A surface that mixes hydrocarbon and charge poses a double problem: a binder must cover the nonpolar groups without stranding polar ones away from water. The site on this target, an SRPBCC domain-containing protein, was such a surface, with aromatic, aliphatic and charged residues spread over helices, strands and loops.

Target sequence: MAVTVCPIALVNAPIDIVWQFLAGPAEYAAWTDAEFIRAEPSAAAVEGQKIFFRTRAVGRWWPVVMELGTVDAPRVLELRVLLPLGIVNSEHITVLPLSGRETRVSFN

The starting binder was a 114-residue nanobody (VHH): QVQLVETGGGLVQPGGSLRLSCTASGFDYKSPVMTWYRQAPGKQRELVAVINIKSGRKNYTDSVRGRFTISRDNTKNMVYLQMNSLKPEDTAVYYCNVFADNSWGQGTQVTVSS

This is the structural model for those sequences.
């Protein structure tokens, strides 16, 4: 069993704002190097949502698909990122209010 | 990295208006989410406004909602904060920044006084 140290980000913003800018279809491009194409459904983050991106590498465009698992707004977002060559990355994101002005975001 | 310079601050009477500008040297390679923060003497820095320039989504802290407007001119690589109906409690140094970045510029002073 491997123990993974989870990255933590401290954001000087209230939890609802952090969630709004973290868990929206177009907002996912805000923290990736990928170009957003579409989300199915196009609404805010929901369980089972698929988000389609493309990224530029080695002189061409590559598809990237993000599939949402659990969405427990504004506290938990689980997802899988389907990368080229069958690579799949899973993330478990938790969001914890530290105060009315500060929020902790943890990954895995 | 992104270099951000805030301008447009000054002294204004209550009820007046100011427009702050943030000049960004290119986009952040990883995030198009831009913020305005402010810090009054003796207080913690607080979020004022946030915009995702790709989606157009905006949000504001409750104390400025309806009075302040964040916007971006993509052709000029500038982010603005239009501040209307200014109150003495809006007196602070205002900073623009990229979402979740901990590096701060000098800011621009806004003073609202009779």
């Amino acid at each position: 069993m491997a123990v993974t140290v989870c990255p933590i980000a401290l954001v000087n913003a209230p939890i609802d704002i952090v969630w709004q800018f973290l868990a929206g279809p177009a907002e996912y491009a805000a923290w990736t190097d990928a170009e957003f194409i579409r989300a199915e459904p196009s609404a805010a983050a929901v369980e089972g949502q698929k988000i389609f991106f493309r990224t530029r590498a080695v002189g061409r465009w590559w598809p990237v698909v993000m599939e949402l698992g659990t969405v427990d707004a504004p506290r938990v977002l689980e997802l899988r990122v389907l990368l080229p060559l069958g690579i799949v990355n899973s993330e478990h994101i938790t969001v914890l209010p530290l105060s009315g002005r500060e929020t902790r975001v943890s990954f895995n | 990295q992104v270099q951000l310079v805030e301008t447009g601050g000054g002294l204004v009477q209550p009820g007046g208006s100011l427009r702050l500008s943030c000049t960004a040297s290119g986009f952040d390679y990883k995030s198009p989410v831009m913020t305005w923060y402010r810090q009054a003497p003796g207080k913690q820095r607080e979020l004022v406004a946030v915009i995702n320039i790709k989606s157009g989504r905006k949000n504001y802290t409750d104390s400025v909602r309806g009075r302040f407007t964040i916007s971006r001119d993509n052709t000029k690589n500038m982010v603005y904060l239009q501040m209307n109906s200014l109150k003495p409690e809006d007196t602070a140094v205002y900073y623009c920044n990229v979402f979740a970045d901990n590096s701060w510029g000098q800011g621009t002073q806004v003073t609202v006084s009779s």

All structures and binding effects described here were computed, not measured. Residues are numbered sequentially along each chain, not by an antibody scheme, and CDR1, CDR2 and CDR3 are the nanobody's variable loops. Each mutant was made from the template, the best binder at that point, and its mutations were carried forward only if it improved on that template.

## Mutant 1

Pro32→Val + Phe99→Tyr altered a CDR1 residue resting on target Ala30 and a CDR3 residue resting on target Val11. The mutations were predicted to compromise affinity severely. No reliable binding arrangement emerged. Burying the tyrosine hydroxyl may have been costly, but neither change was tested alone.

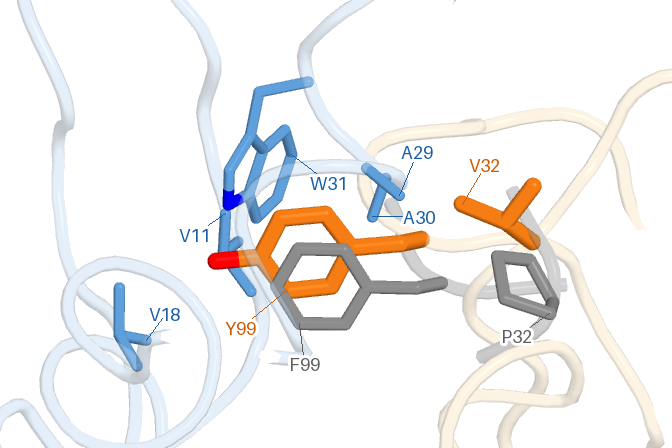
Pro32→Val + Phe99→Tyr near target Val11, Ala30 and Trp31, with old side chains gray, new ones orange and target residues blue. Only one of the repeated predictions is pictured each time, with dashes for its possible hydrogen bonds; the description keeps to bonds found in a majority of the models.

## Mutant 2

Lys30→Arg + Lys58→Thr replaced lysines that grazed the target, the first at Ala30 and Asp33, the second at Gln20 and Phe21. This mutant was modelled to bind about as tightly as the template. Arg30 brushed only target Asp33 and Thr58 kept the same faint contacts, suggesting that both positions were peripheral.

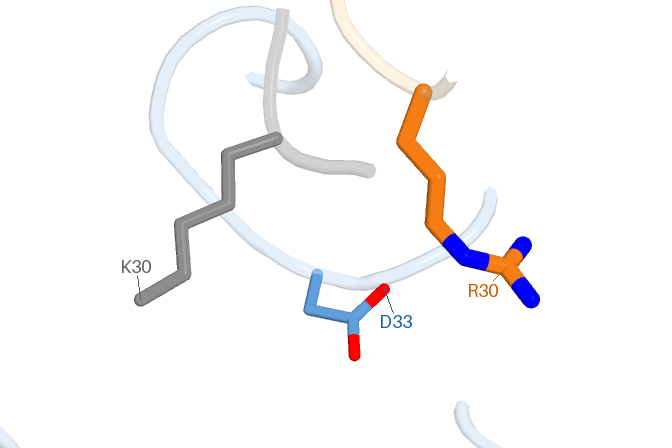
Lys30→Arg beside target Asp33, with the old binder laid onto the new pose.

## Mutant 3

Tyr29→Gln + Phe99→Tyr changed a CDR1 residue lacking stable contacts and the ring against target Val11. The pair was computed to be strongly unfavorable for binding. The binder could not be placed with confidence. Tyr99, shared with mutant 1, was the likelier cause, perhaps because its hydroxyl met nonpolar surroundings.

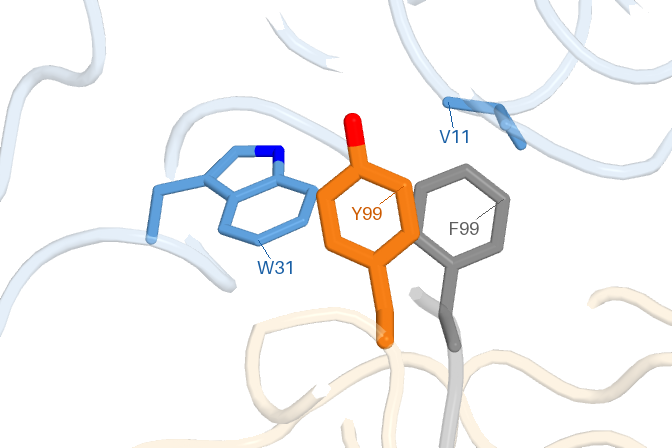
Phe99→Tyr with target Val11 and Trp31.

## Mutant 4

Lys30→Ile + Pro32→Ile replaced the lysine skimming target Ala30 and Asp33 and the proline against Ala30. With these built in, the target was expected to find the binder an essentially unchanged partner. Ile32 preserved the Ala30 contact, Ile30 held none, and binder Glu46 gained a salt bridge to target Arg101. The proline ring appeared dispensable.

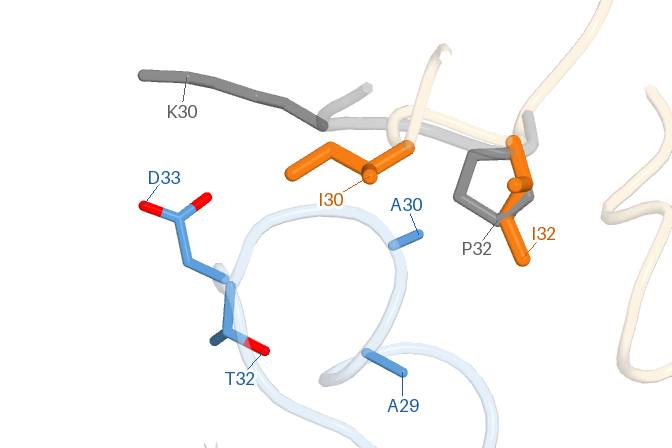
Lys30→Ile + Pro32→Ile near target Ala29, Ala30, Thr32 and Asp33.

## Mutant 5

Val50→Thr + Phe99→Gly altered the CDR2 valine on target Phe21 and the phenylalanine on target Val11. According to the model, the pair likely diminished binding greatly. The complex had no dependable geometry. Both changes plausibly weakened hydrophobic contact, one by adding a hydroxyl and the other by deleting a ring.

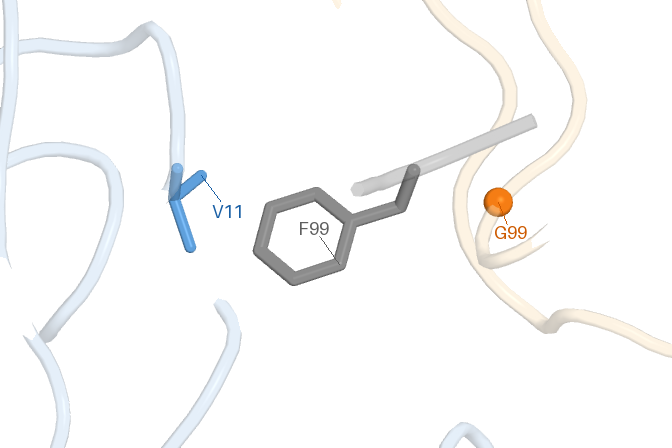
Phe99→Gly beside target Val11, with the mutant laid onto the template's pose.

## Mutant 6

Ile51→Tyr + Lys58→Thr changed two CDR2 residues at the fringe of target Phe21, the lysine also grazing Gln20. The mutant was predicted to bind less tightly than the template. Both new residues only brushed Phe21, and binder Ser55 reached target Ala26, which did not explain the loss. Because mutant 2 had tolerated Thr58, suspicion fell on Tyr51.

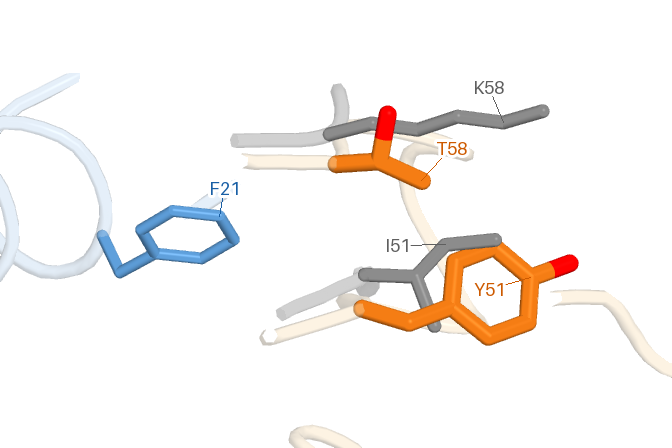
Ile51→Tyr + Lys58→Thr with target Phe21.

## Mutant 7

Pro32→Glu + Asn52→Tyr replaced residues lying against target Ala30 and Phe21, respectively. The mutations sharply compromised predicted affinity. No well-defined complex was obtained. A charge beside the alanine or extra bulk beside the phenylalanine could have been responsible.

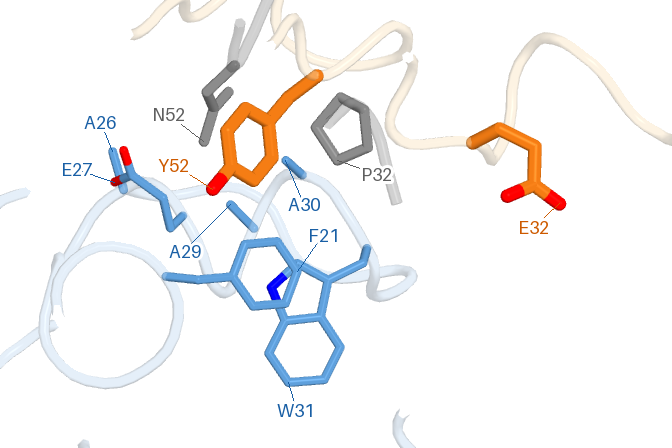
Pro32→Glu + Asn52→Tyr near target Phe21, Glu27, Ala30 and Trp31.

## Mutant 8

Lys30→Leu + Asn52→Tyr changed the lysine near target Ala30 and Asp33 and the asparagine on target Phe21. The combination was highly unfavorable for modelled binding. The binder's placement was again uncertain. Since position 30 had accepted arginine and isoleucine, crowding by Tyr52 was the more plausible cause.

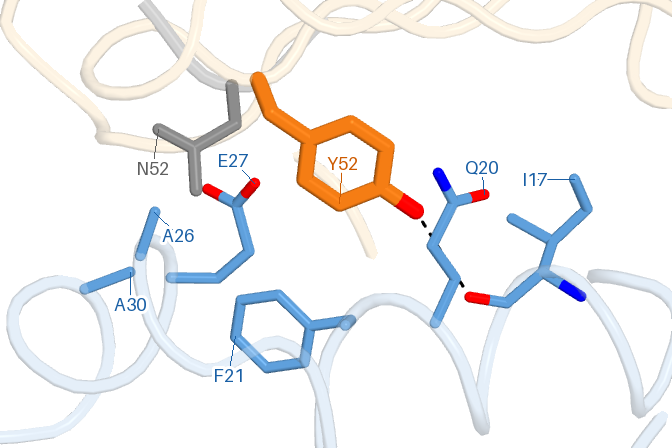
Asn52→Tyr among target Gln20, Phe21, Glu27 and Ala30.

## Mutant 9

Pro32→Ile + Arg57→Glu replaced the proline on target Ala30 and a CDR2 arginine that lay across target Gln20, Phe21 and Glu27, forming a salt bridge with the last. So modified, the binder was expected to be a far looser partner. No trustworthy arrangement was found. Ile32 had been tolerated earlier, pointing to repulsion between Glu57 and target Glu27.

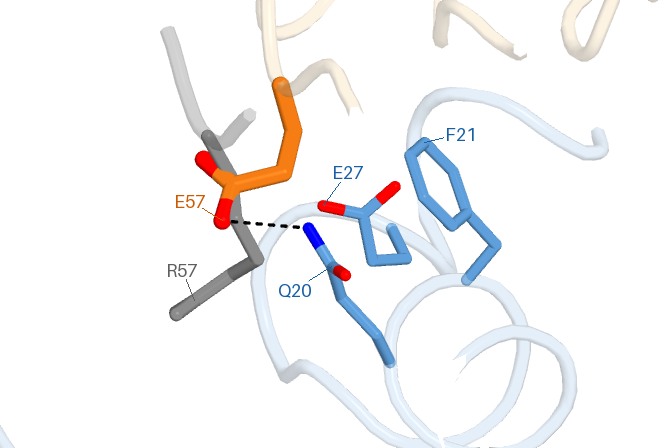
Arg57→Glu with target Gln20, Phe21 and Glu27.

## Mutant 10

Pro32→Gly + Arg57→Leu removed the same proline from target Ala30 and the same arginine from target Gln20, Phe21 and Glu27. By the model's account, the pair likely enhanced binding, and this mutant became the template.

Leu57 covered the same target residues without a salt bridge, while Gly32 only skimmed Ala30. Binder Val33 gained contact with target Trp31, and binder Lys54 settled against target Ala29, hydrogen-bonding to its backbone. Nonpolar contact apparently sufficed at position 57, and glycine may have let neighboring residues approach, although their contributions were not separated.

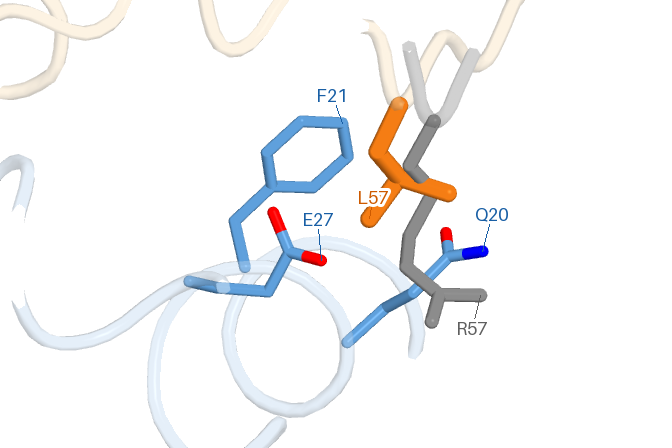
Arg57→Leu with target Gln20, Phe21 and Glu27.

## Mutant 11

Ile51→Trp + Lys58→Met altered two residues in marginal contact with target Phe21. The mutations compromised computed affinity. Both new side chains stayed marginal, but binder Val33 lost Phe21 and binder Lys54 lost a hydrogen bond to the target Ala34 backbone. Binder Glu46 and Lys54 gained contacts with target Arg101 and Ala30, respectively. As in mutant 6, a large ring at position 51 may have distorted CDR2.

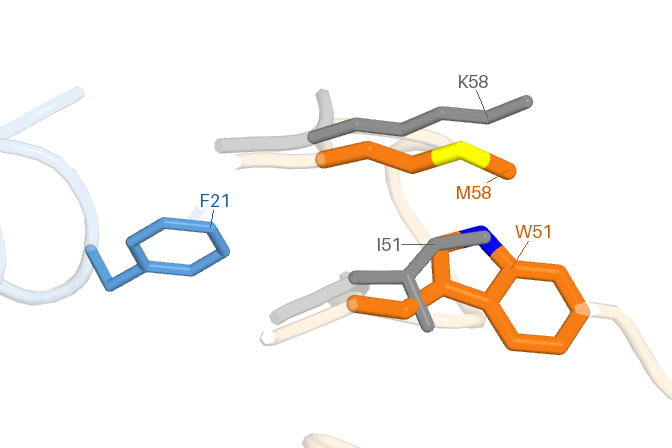
Ile51→Trp + Lys58→Met with target Phe21.

## Mutant 12

Gly32→Gln + Asn59→Lys changed the glycine near target Ala30 and a CDR2 asparagine that touched target Ile17 and Phe21 and hydrogen-bonded to Gln20. The mutant was predicted to bind much less tightly than the template. Gln32 found no stable partner, and Lys59 kept Gln20 and Phe21 but lost Ile17. Binder Leu57 and Phe99 parted from target Gln20 and Trp31, respectively, suggesting that one or both longer side chains disturbed the fit.

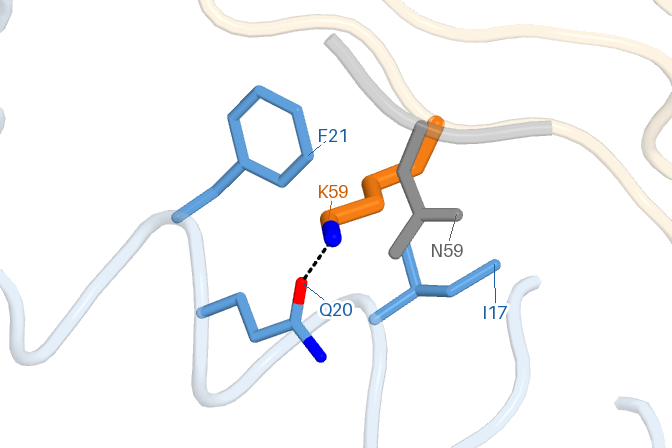
Asn59→Lys with target Ile17, Gln20 and Phe21.

## Mutant 13

Val33→Ala + Asn59→Arg replaced the valine on target Phe21 and Trp31 and the asparagine spanning target Ile17, Gln20 and Phe21. The pair was computed to be very unfavorable for binding. The binding mode was left unresolved. Reduced cover of the aromatic rings, another long cation at position 59, or both could account for this.

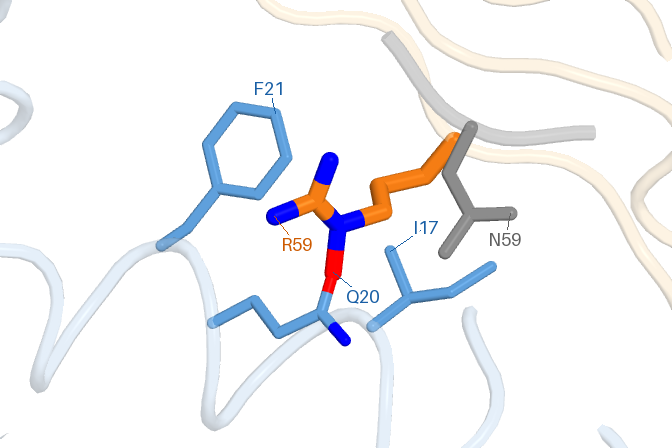
Asn59→Arg with target Ile17, Gln20 and Phe21.

## Mutant 14

Lys54→Trp + Asn59→Tyr replaced two hydrogen-bonding residues: the lysine engaged the target backbone at Ala29 and Ala34, and the asparagine engaged target Gln20. With both installed, the binder was expected to be a looser partner. Trp54 rested on target Ala30 and Tyr59 on Ile17 and Phe21, but those hydrogen bonds were gone, probably contributing to the decline. Binder Phe99 gained target Phe21, whereas binder Val33 lost target Trp31 and binder Leu47 lost target Ile17.

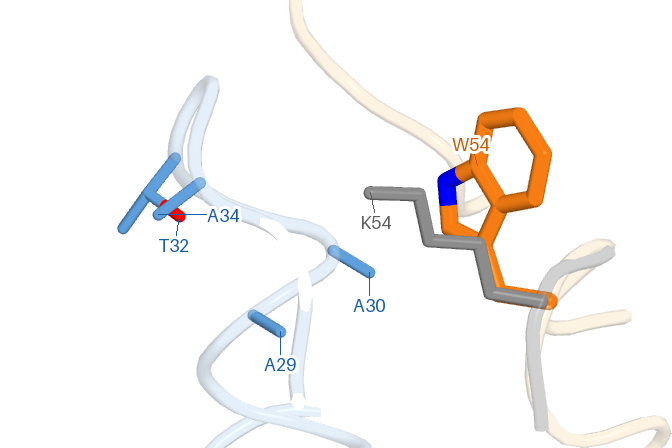
Lys54→Trp near target Ala29, Ala30, Thr32 and Ala34.

## Mutant 15

Ser31→Asn + Asn52→Ile changed a serine grazing target Ala30 and Thr32 and the asparagine on target Phe21, which in this template also hydrogen-bonded to the side chain and backbone of target Glu27. The model indicated that binding was likely much diminished. No convincing complex formed. Isoleucine's side chain cannot make those bonds, a plausible cause, although Asn31 could not be excluded.

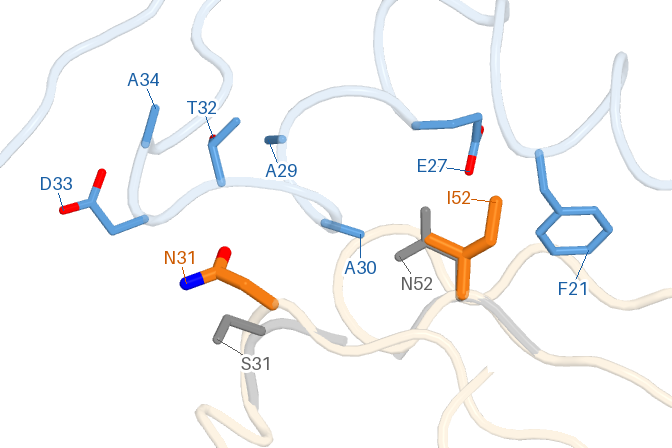
Ser31→Asn + Asn52→Ile near target Phe21, Glu27, Ala30 and Thr32, with the mutant laid onto the template's pose.

## Mutant 16

Val33→Ile + Ala100→Leu enlarged the valine on target Phe21 and Trp31 and a CDR3 alanine that scarcely reached target Leu10 and Val11. The mutations boosted predicted affinity, and this mutant became the template.

Ile33 added target Ala30 to its contacts, and Leu100 met target Ala9, Trp31 and Phe107. Binder Phe99 exchanged target Val11 for Phe21. In the binder framework, Tyr37 lost its hydrogen bond to the target Asn12 backbone, while Leu47 gained a backbone-to-backbone bond there and contact with target Ala13. Fuller burial of nonpolar surface probably helped, though neither mutation could be credited alone.

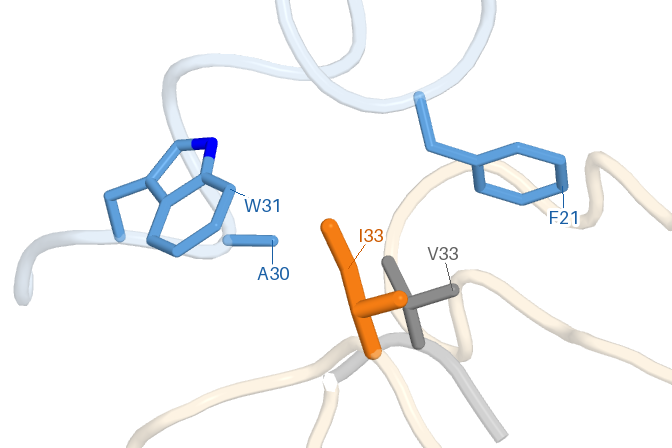
Val33→Ile with target Phe21, Ala30 and Trp31.

## Mutant 17

Tyr29→Ser + Lys30→Gly shortened two CDR1 residues that had no persistent target contact. The mutant was modelled to bind about as tightly as the template. Neither replacement engaged the target, consistent with both positions lying outside the working interface.

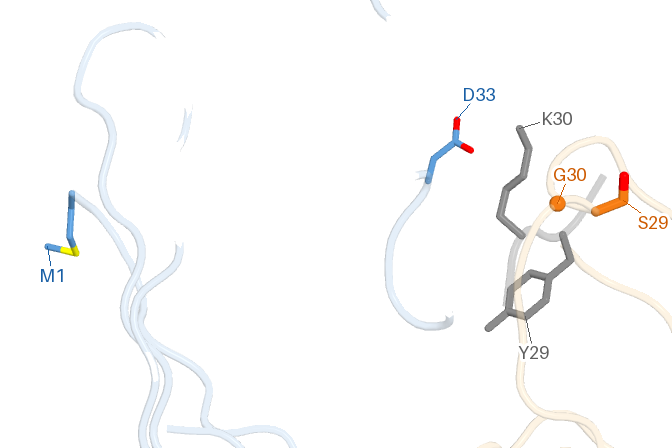
Tyr29→Ser + Lys30→Gly with target Met1 and Asp33.

## Mutant 18

Lys30→Arg + Asn52→His changed the unengaged lysine and the asparagine that touched target Phe21 and hydrogen-bonded to Glu27. The pair was predicted to be unfavorable for binding. His52 kept Phe21 but not the hydrogen bond. Target Glu27 also lost its bond to binder Ser55 and its contact with binder Leu57, and binder Lys54 no longer rested on target Ala29. With Arg30 tolerated earlier, the histidine ring probably disrupted this polar network.

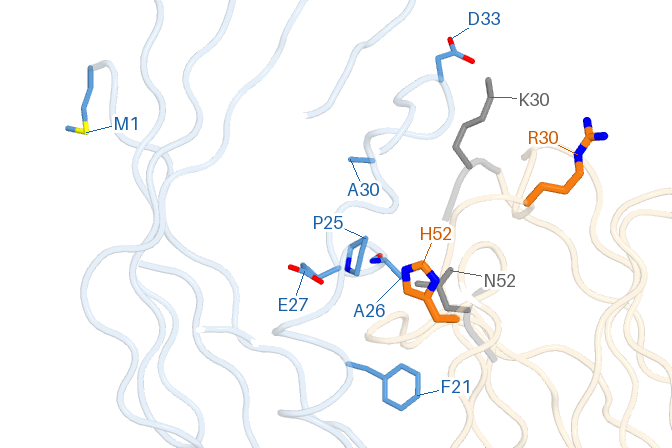
Lys30→Arg + Asn52→His near target Phe21, Glu27, Ala30 and Asp33.

## The resulting design

The best design overall was mutant 16, carrying Pro32→Gly + Val33→Ile + Arg57→Leu + Ala100→Leu. It was predicted to bind better than the starting nanobody, with moderate confidence in the modelled interface.

Final sequence: QVQLVETGGGLVQPGGSLRLSCTASGFDYKSGIMTWYRQAPGKQRELVAVINIKSGLKNYTDSVRGRFTISRDNTKNMVYLQMNSLKPEDTAVYYCNVFLDNSWGQGTQVTVSS

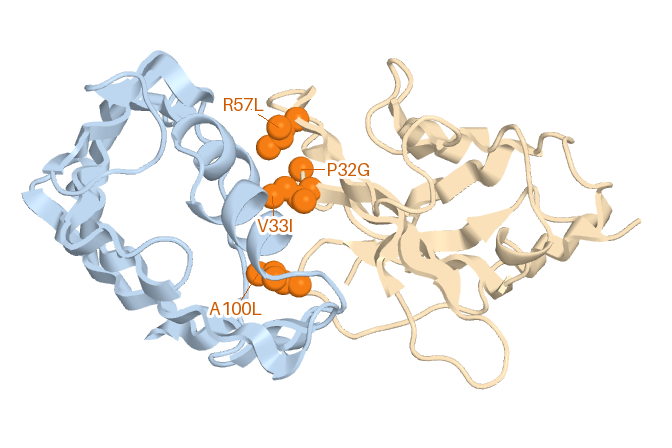
The whole final complex, with the target pale blue, the binder pale orange and side chains that differ from the start as orange spheres.

The predictions favored hydrophobic cover for target Phe21 and Trp31. Binder Ile33 and Phe99 touched both rings, Val50 and Leu57 lay against Phe21, and Leu100 reached Trp31, Ala9 and Phe107. Glycine suited binder position 32, where the backbone finally hydrogen-bonded to that of target Ala30. The framework contributed through Leu47, bonded to the target Asn12 backbone, and Glu46, paired with target Arg101.

Around this core, the predictions favored keeping the binder's hydrogen-bonding side chains: compact asparagines at 52 and 59 for target Glu27 and Gln20, Ser55 for Glu27, and Lys54 for the target backbone. Binder positions 29 and 30 appeared permissive. The changes to avoid, all inferred from paired mutations, were tyrosine or glycine at 99, glutamate at 57, large aromatics at 51, and bulkier or purely nonpolar replacements for the two asparagines.